# Tuning a nanobody against ribosomal protein bS20

Target, small ribosomal subunit protein bS20 from Hydrogenobaculum sp.: MPNKRQAAKRARRDERRREINALHVSRMKTAIRNFKKLIQAKDLETAKAKLPFVVSMIQHAAAKGSIHKNEAARRVSRVTQLLNKALASNEQK

Starting nanobody: QLQLVESGGGLVQAGGSMRLSCAASRNVEILRAGWHRQAPGKQRELVAKIAVEYITYADSVKGRFTISRDNTKNTVYLQMNSLKVEDTAVYYCAAYASGTDRLYWGQGTQVTVSS

Backbone model:
Amino acid sequence: MPNKRQAAKRARRDERRREINALHVSRMKTAIRNFKKLIQAKDLETAKAKLPFVVSMIQHAAAKGSIHKNEAARRVSRVTQLLNKALASNEQK
Amino acid sequence: QLQLVESGGGLVQAGGSMRLSCAASRNVEILRAGWHRQAPGKQRELVAKIAVEYITYADSVKGRFTISRDNTKNTVYLQMNSLKVEDTAVYYCAAYASGTDRLYWGQGTQVTVSS
């Protein structure tokens, strides 16, 4: 009885933690998706202004333990490179 | 070829309201849409834009103008309240559609605000 009760309690706690982590990851992914769409829309001024917010959402997910710090570093690098490539292309015409 | 058709312009007294509409000729995903204006002897300036979920207003119109869109009608609106004489201009709709690499412009609609 104690082991079965403790296992059920752990399962409910683990499910709640997965739900919270999914929320943080979902918010991060939404920020990244919207950022990529700004670049597709050639609104590089807005994209540049929003980069700090996108980075903060990635770093917040890592700070909450919802993603590993290596994933956060990779995602920050990728969104930054995406903007830099778009800015370089815009200068050429 | 995407075409944008503005409507709703005209003459209005200062303090009044007016709503501009901009309808796209095809059912395409509009990634960015906005309103620009050009007063006589001045350069065309951004008034309001909506890109993805982000809305930007010129400082001169904040709190008075509202941009919105109806994706089911491929139409973008500019609600202009508390109109001032300095809002007098030709208003142009502009849009950037998915799958294109250029900004499309409407032919413009005149807005005249009398004192």
């Amino acid at each position: 009885m104690p082991n079965k009760r403790q296992a059920a309690k752990r399962a409910r706690r683990d499910e709640r933690r997965r739900e919270i982590n999914a929320l943080h990851v979902s918010r991060m992914k939404t920020a990244i998706r919207n950022f990529k769409k700004l670049i597709q829309a050639k609104d590089l001024e807005t994209a540049k202004a929003k980069l700090p917010f996108v980075v903060s959402m990635i770093q917040h997910a890592a700070a909450k333990g919802s993603i590993h710090k290596n994933e956060a570093a990779r995602r920050v690098s990728r969104v930054t490179q995406l903007l830099n490539k778009a800015l370089a292309s815009n200068e050429q015409k | 070829q995407l075409q944008l058709v503005e409507s709703g312009g005209g003459l209005v007294q200062a303090g009044g309201s007016m709503r501009l509409s901009c309808a796209a000729s095809r059912n395409v995903e509009i990634l960015r849409a906005g309103w620009h204006r050009q007063a006589p002897g001045k350069q065309r300036e951004l008034v309001a834009k909506i890109a993805v979920e982000y809305i930007t207003y010129a400082d001169s119109v904040k709190g008075r103008f509202t941009i919105s869109r109806d994706n089911t009608k491929n139409t973008v609106y500019l609600q202009m309240n508390s109109l001032k004489v300095e809002d007098t201009a030709v208003y142009y709709c502009a849009a950037y559609a998915s799958g294109t690499d250029r900004l499309y412009w409407g032919q413009g609609t005149q807005v005249t605000v009398s004192s």

The site was a helical surface around a short loop at target K42 and D43, approached by all three nanobody CDRs. Numbering is sequential along each chain, with no antibody scheme. Every structure and binding verdict here came from computed prediction, and nothing was measured. Each variant was built on and compared with the working design, meaning the best so far, and all swaps were in the nanobody.

## CDR2 and the neighbouring loops

V52T changed a valine that rested against target N34, K37 and L38. Scoring placed its predicted binding below the working design. Threonine kept the same neighbours, so the likely cost was a hydroxyl where a methyl had suited the nonpolar surface around target L38.

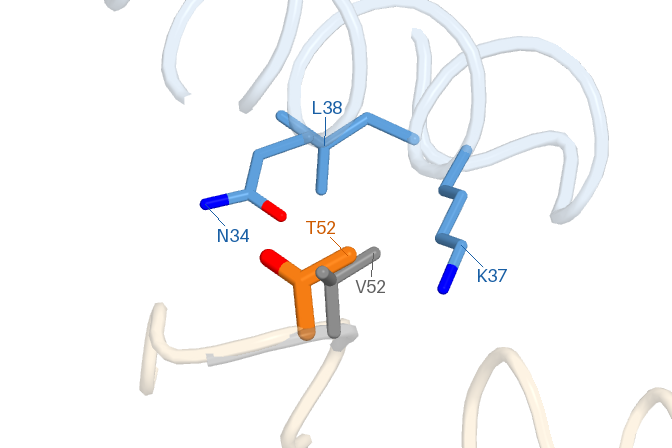
V52T beside target N34, K37 and L38, with the old side chain gray, the new one orange and target residues blue. Dashes in these pictures mark polar contacts in a single prediction; the text goes by what most predictions agree on, which may be fewer bonds.

V28S/A97F/G99K changed one CDR1 and two CDR3 residues, none in steady contact with the target. With these installed, the nanobody was predicted to bind better, and it became the working design. The new side chains made no steady contact either, but binder Y96 gained packing against target Q40 and a hydrogen bond to its backbone, while the backbone of binder S98 also bonded to that glutamine. The swaps may have settled CDR3 into a better shape, though none could be credited alone.

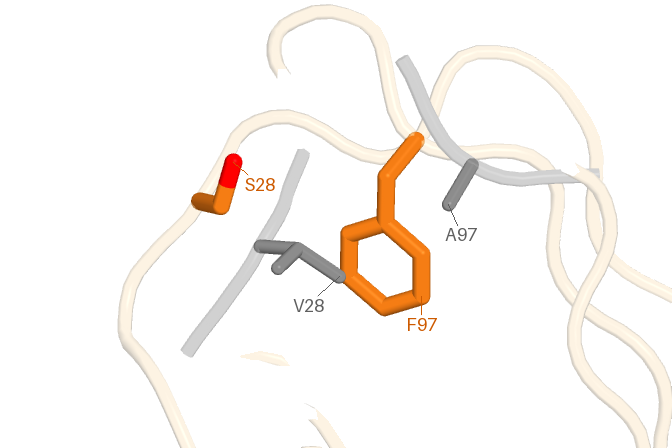
V28S and A97F, with no target residue near enough to draw.

K49S replaced the CDR2 lysine that formed a salt bridge with target D43. Per the model, it probably impaired recognition severely. Serine made no lasting contact, and binder A51 also came away from target D43. A short, neutral side chain presumably lacked both the reach and the charge to hold that carboxylate.

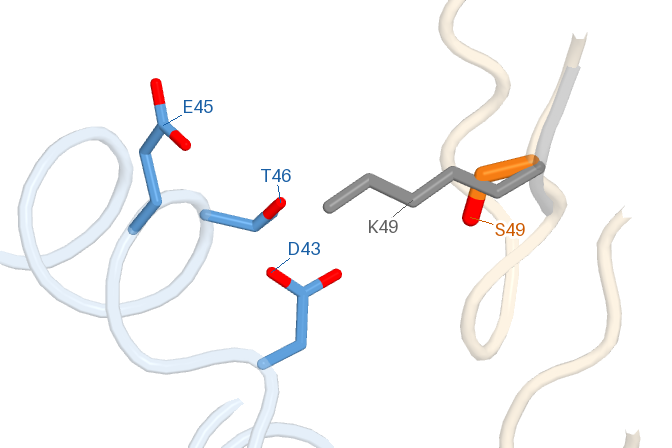
K49S with target D43, E45 and T46.

A51S/Y54F/S98G altered an alanine against target D43, a tyrosine against target L38, T46 and K50, and the serine whose backbone bonded to target Q40. Predicted binding came out about level, so the working design stayed. Those contacts all survived, and binder S51 added a hydrogen bond to target D43. Unless opposing effects cancelled, the hydroxyls at binder positions 54 and 98 contributed little.

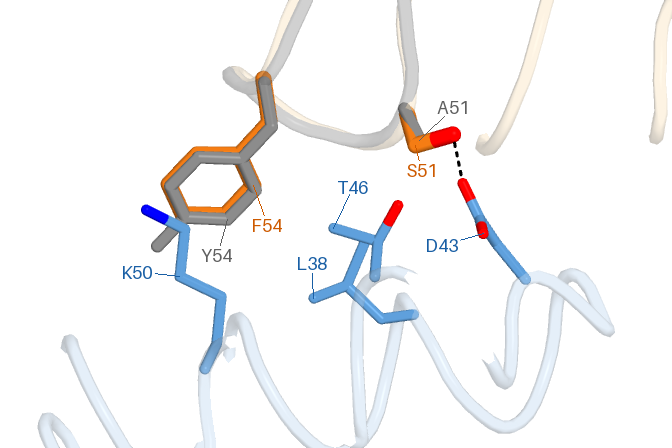
Y54F and A51S with target L38, D43, T46 and K50.

E53I replaced a CDR2 glutamate that had originally hydrogen-bonded to target N34 but by now only grazed it. With isoleucine installed, the nanobody was expected to be a superior binder, and the swap was carried forward. Isoleucine also just brushed target N34, so contacts did not explain the gain. One possibility was relief from holding an unpaired charge at the interface edge, where it would lose some surrounding water.

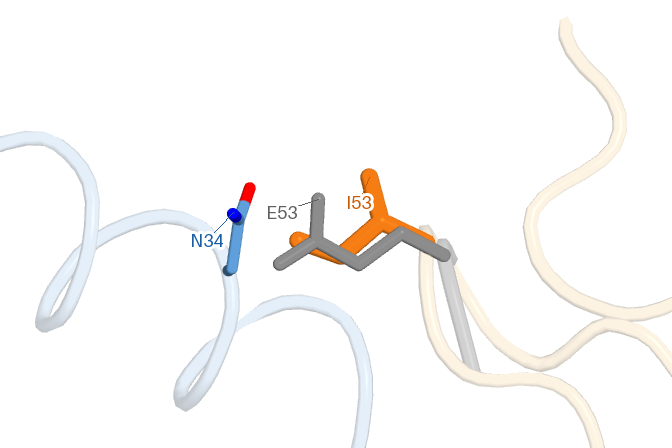
E53I next to target N34.

K49H/A51H/Y54E changed three CDR2 residues: the lysine bonded to target D43 and T46, the alanine against target D43, and the tyrosine lying on target L38, T46 and K50. The model indicated much poorer recognition and could not place the nanobody reliably. A lost salt bridge, crowding at position 51 and a charge replacing an aromatic ring were all plausible causes.

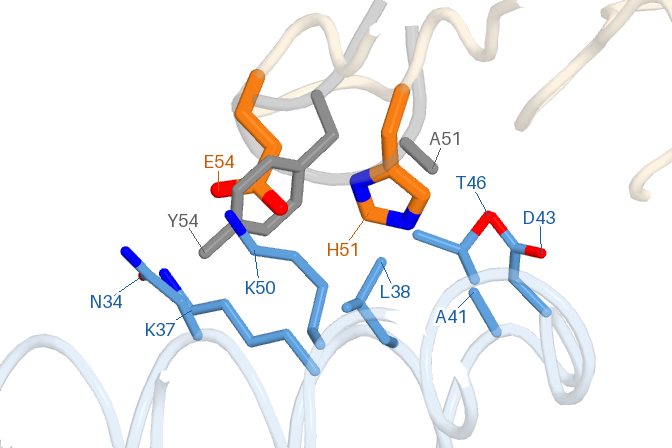
Y54E and A51H with target N34, K37, L38, A41, D43, T46 and K50.

## Along the target helix from N34 to A41

S98A removed the hydroxyl from the CDR3 serine whose backbone bonded to target Q40. Scoring put its predicted binding level with the working design, which kept serine. Alanine made the same bond, as glycine had, consistent with a main-chain interaction that accepted several small residues.

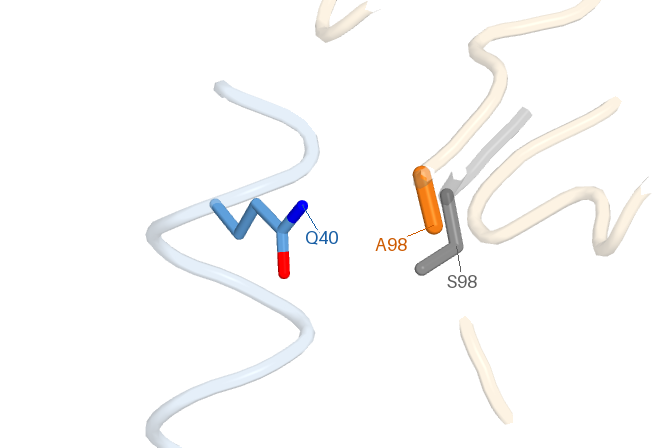
S98A beside target Q40.

R32L/I53T/D101Q replaced a CDR1 arginine that bonded to the backbone of target A41 and leaned on target D43, plus two residues that skimmed target N34 and Q40, respectively. With these installed, the nanobody was predicted to be far inferior. No trustworthy binding arrangement emerged. Leucine could not supply the arginine's side-chain hydrogen bond, making it a natural suspect, but no variant isolated that swap.

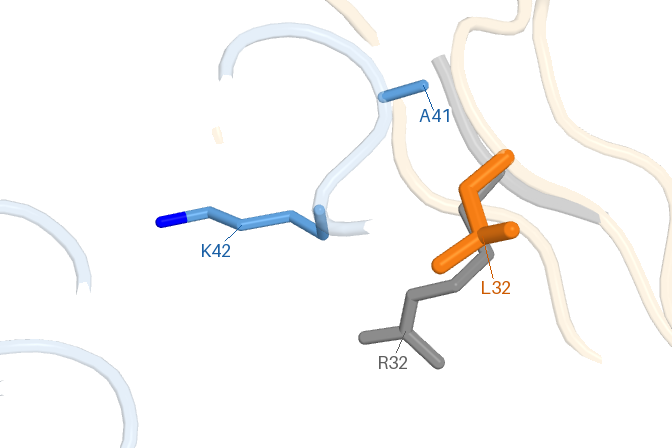
R32L near target A41 and K42, with the old binder laid onto the new pose.

V52W put a large ring in place of the valine nestled against target N34, K37 and L38. Per the model, it probably weakened recognition. Tryptophan hydrogen-bonded to target N34 and still touched K37, but lost L38. Although neighbouring CDR2 residues gained contacts, binder E29 lost its salt bridge to target K37, and binder L31 left target K37 and Q40. The extra bulk seemed to have displaced CDR1.

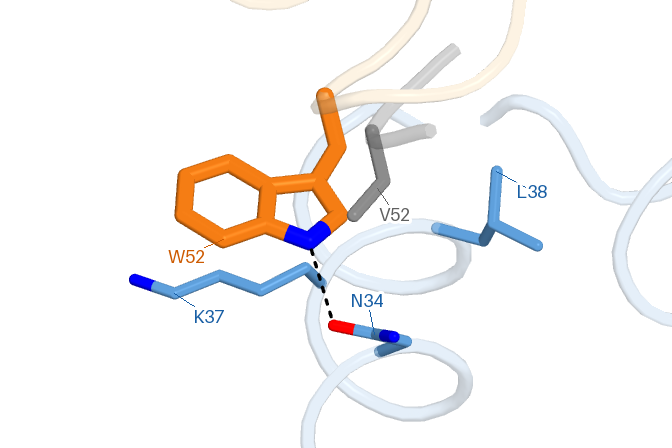
V52W with target N34, K37 and L38.

E29W replaced the CDR1 glutamate paired with target K37. Its computed binding fell far below the working design, and the nanobody had no dependable placement. The salt bridge probably helped position CDR1, though the bulk of tryptophan could also have done harm.

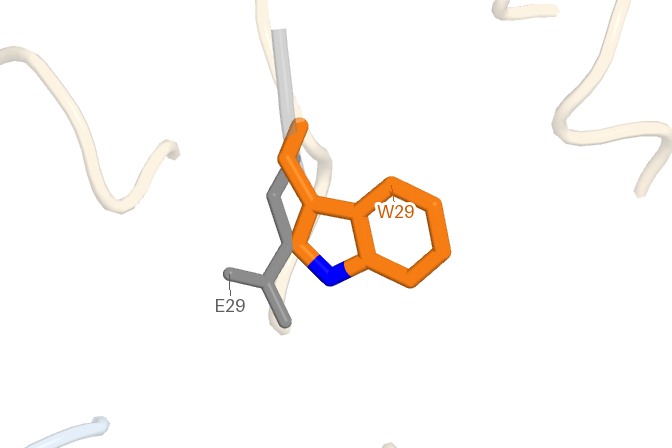
E29W with the old binder laid onto the new pose and no target residue close enough to draw.

I53D exchanged the isoleucine brushing target N34 for aspartate. With it installed, the nanobody was expected to bind less well. Aspartate made similarly faint contact, while binder Y96 lost its packing against target K42. Together with E53I, this suggested that negative charge was unwelcome at position 53.

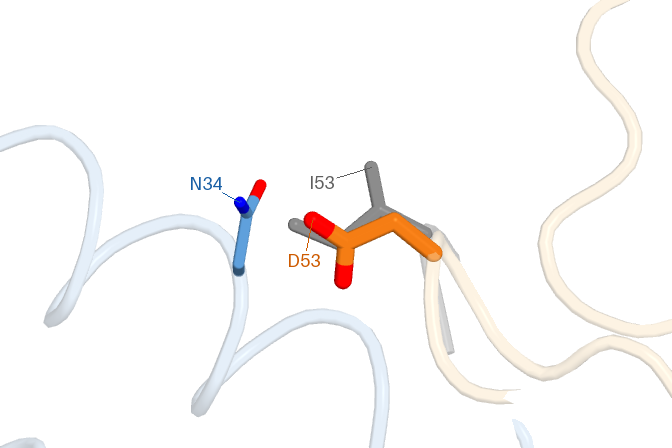
I53D next to target N34.

## The target loop and the interface rim

A51Y enlarged the alanine sitting against target D43. Per the model, recognition was probably much worse, and no reliable complex emerged. Since serine had been tolerated here in an earlier combination, the likely problem was size rather than polarity.

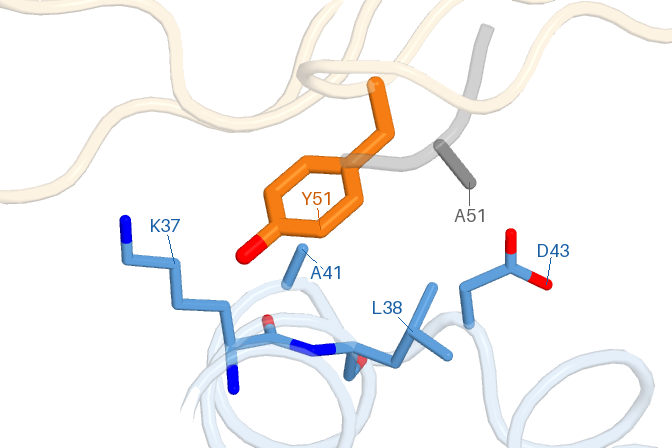
A51Y with target K37, L38, A41 and D43.

I53E/F97L/K99G changed the isoleucine grazing target N34 and two CDR3 residues without steady target contacts. Scoring placed its predicted binding far below the working design. Binder E53 and G99 only skimmed target N34 and Q40, respectively. Binder Y96 lost its bond to the target Q40 backbone, and binder L31 and A51 came off target A41 and D43. The returning charge and a reshaped CDR3 may both have contributed.

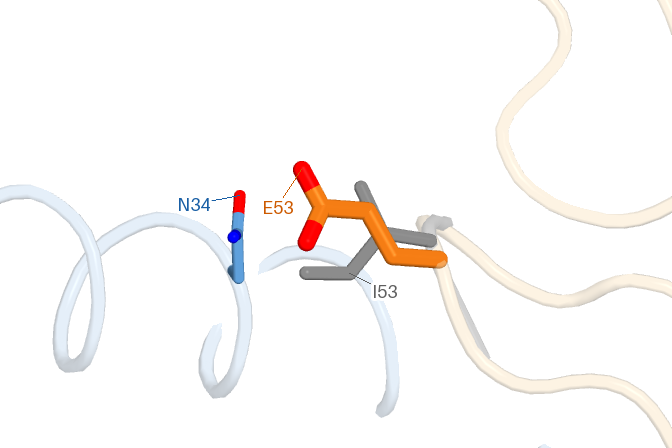
I53E beside target N34.

E29Y/I53T/S98K altered the glutamate paired with target K37, the isoleucine near target N34 and the serine bonded to target Q40. With these installed, modelled binding was far poorer. The nanobody shifted: its Y29 and K98 had no steady partners, T53 met target K37, and binder L31 traded target K37, Q40 and A41 for K42. Binder R32 gained contacts with target A41 and K42, apparently too little compensation. Losing two polar links may have let the interface slide.

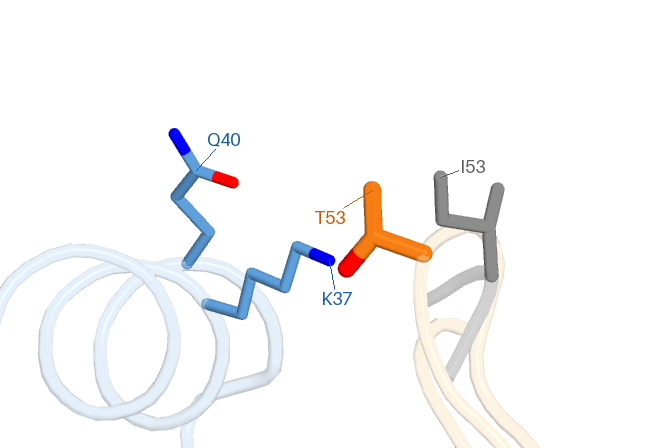
I53T with target K37 and Q40, the old binder laid onto the new pose.

S28I/I53E/F97L changed two residues with no steady target contact and, again, the isoleucine near target N34. The model pointed to a large loss of recognition. The new residues gained no contacts, binder Y96 lost both its bond and its packing with target Q40, and binder R32 left target D43. Both variants containing I53E/F97L thus lost the same Y96 hydrogen bond. That fitted a supporting role for binder F97, without isolating it.

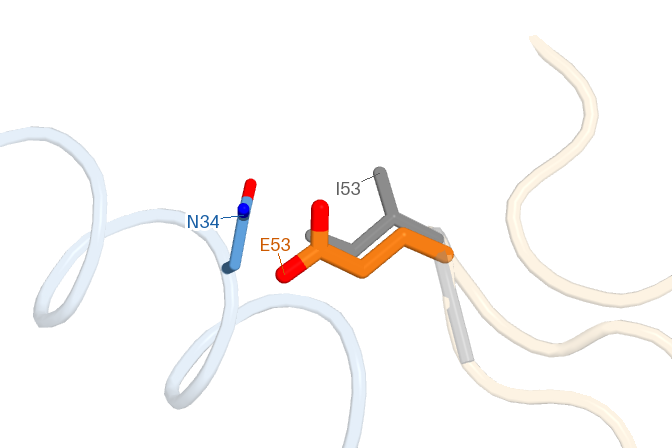
I53E near target N34.

## The aromatic contacts and their surroundings

Y96S shortened the CDR3 tyrosine that lay across target Q40, A41 and K42 and bonded to the Q40 backbone. Its predicted binding landed far below the working design. Serine only grazed target A41. Binder R32 gave up its bond to the target A41 backbone and formed a salt bridge with target D43, amid other rearrangements. The new contacts apparently could not replace the ring's broad surface and well-placed hydroxyl.

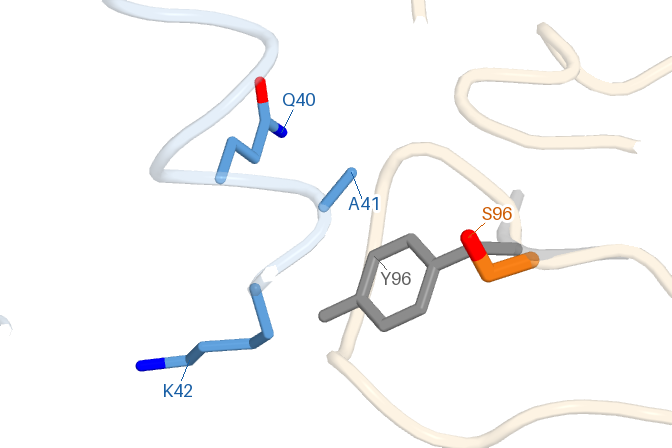
Y96S with target Q40, A41 and K42.

Y54W enlarged the CDR2 ring resting on target L38, T46 and K50. With tryptophan installed, the nanobody was predicted to bind slightly better, and it became the working design. The indole kept target L38 and K50, gave up T46, and reached target N34 and F53, while binder A51 loosened from target D43. Wider nonpolar coverage probably just outweighed those losses.

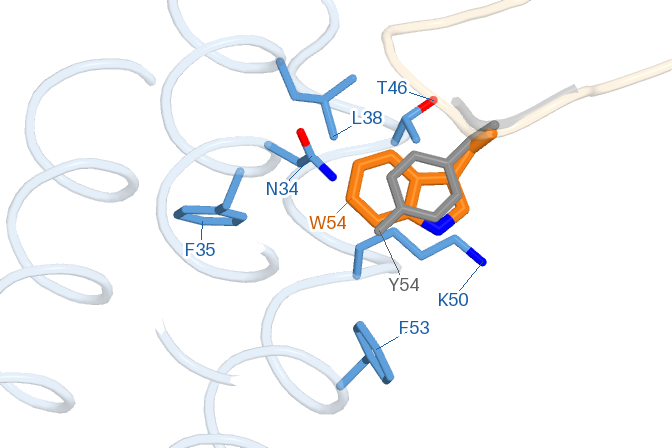
Y54W with target N34, F35, L38, T46, K50 and F53.

A51M lengthened the alanine, which now only lightly touched target L38 and D43. Per the model, it probably damaged recognition badly, leaving no convincing placement. As with tyrosine, crowding was the likely reason: light contact did not mean spare room, even for a flexible side chain.

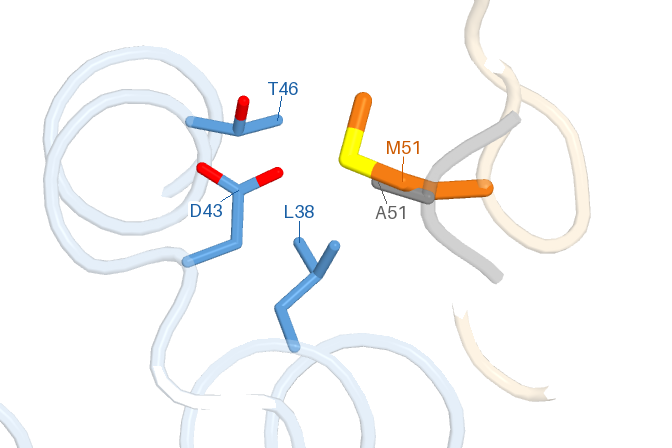
A51M with target L38, D43 and T46.

## The whole interface

The best design carried V28S/E53I/Y54W/A97F/G99K. Its predicted binding was far better than the starting nanobody's, though confidence in the modelled interface was only moderate.

Final nanobody: QLQLVESGGGLVQAGGSMRLSCAASRNSEILRAGWHRQAPGKQRELVAKIAVIWITYADSVKGRFTISRDNTKNTVYLQMNSLKVEDTAVYYCAAYFSKTDRLYWGQGTQVTVSS

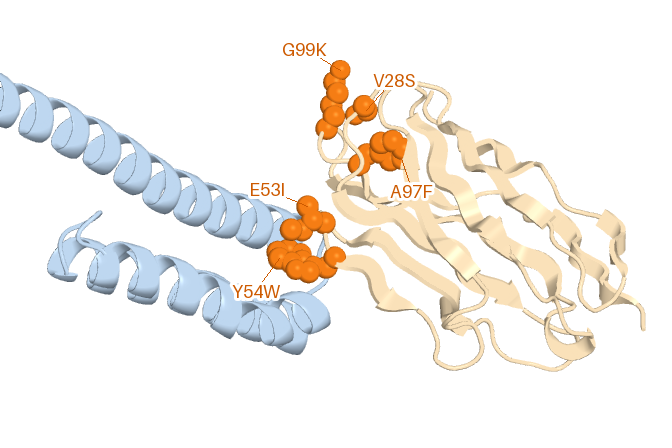
The final complex, with the target pale blue, the binder pale orange and side chains that differ from the start as orange spheres.

The predictions favored nonpolar packing along the target helix, held by specific polar links. Binder L31 covered target K37, Q40 and A41, a compact V52 met target N34, K37 and L38, and an aromatic at 54, with tryptophan slightly ahead, covered target L38 and K50. Binder Y96 spanned target Q40 to K42. The preferred polar partners were an acid at 29 for target K37, lysine at 49 for target D43, and arginine at 32 for the target A41 backbone.

Around those contacts, the predictions favored small residues at binder positions 51 and 98, isoleucine at 53, and S28, F97 and K99 kept as a group. They argued against bulk at 51, a polar or oversized residue at 52, an acid at 53, trimming Y96, or giving up either salt bridge.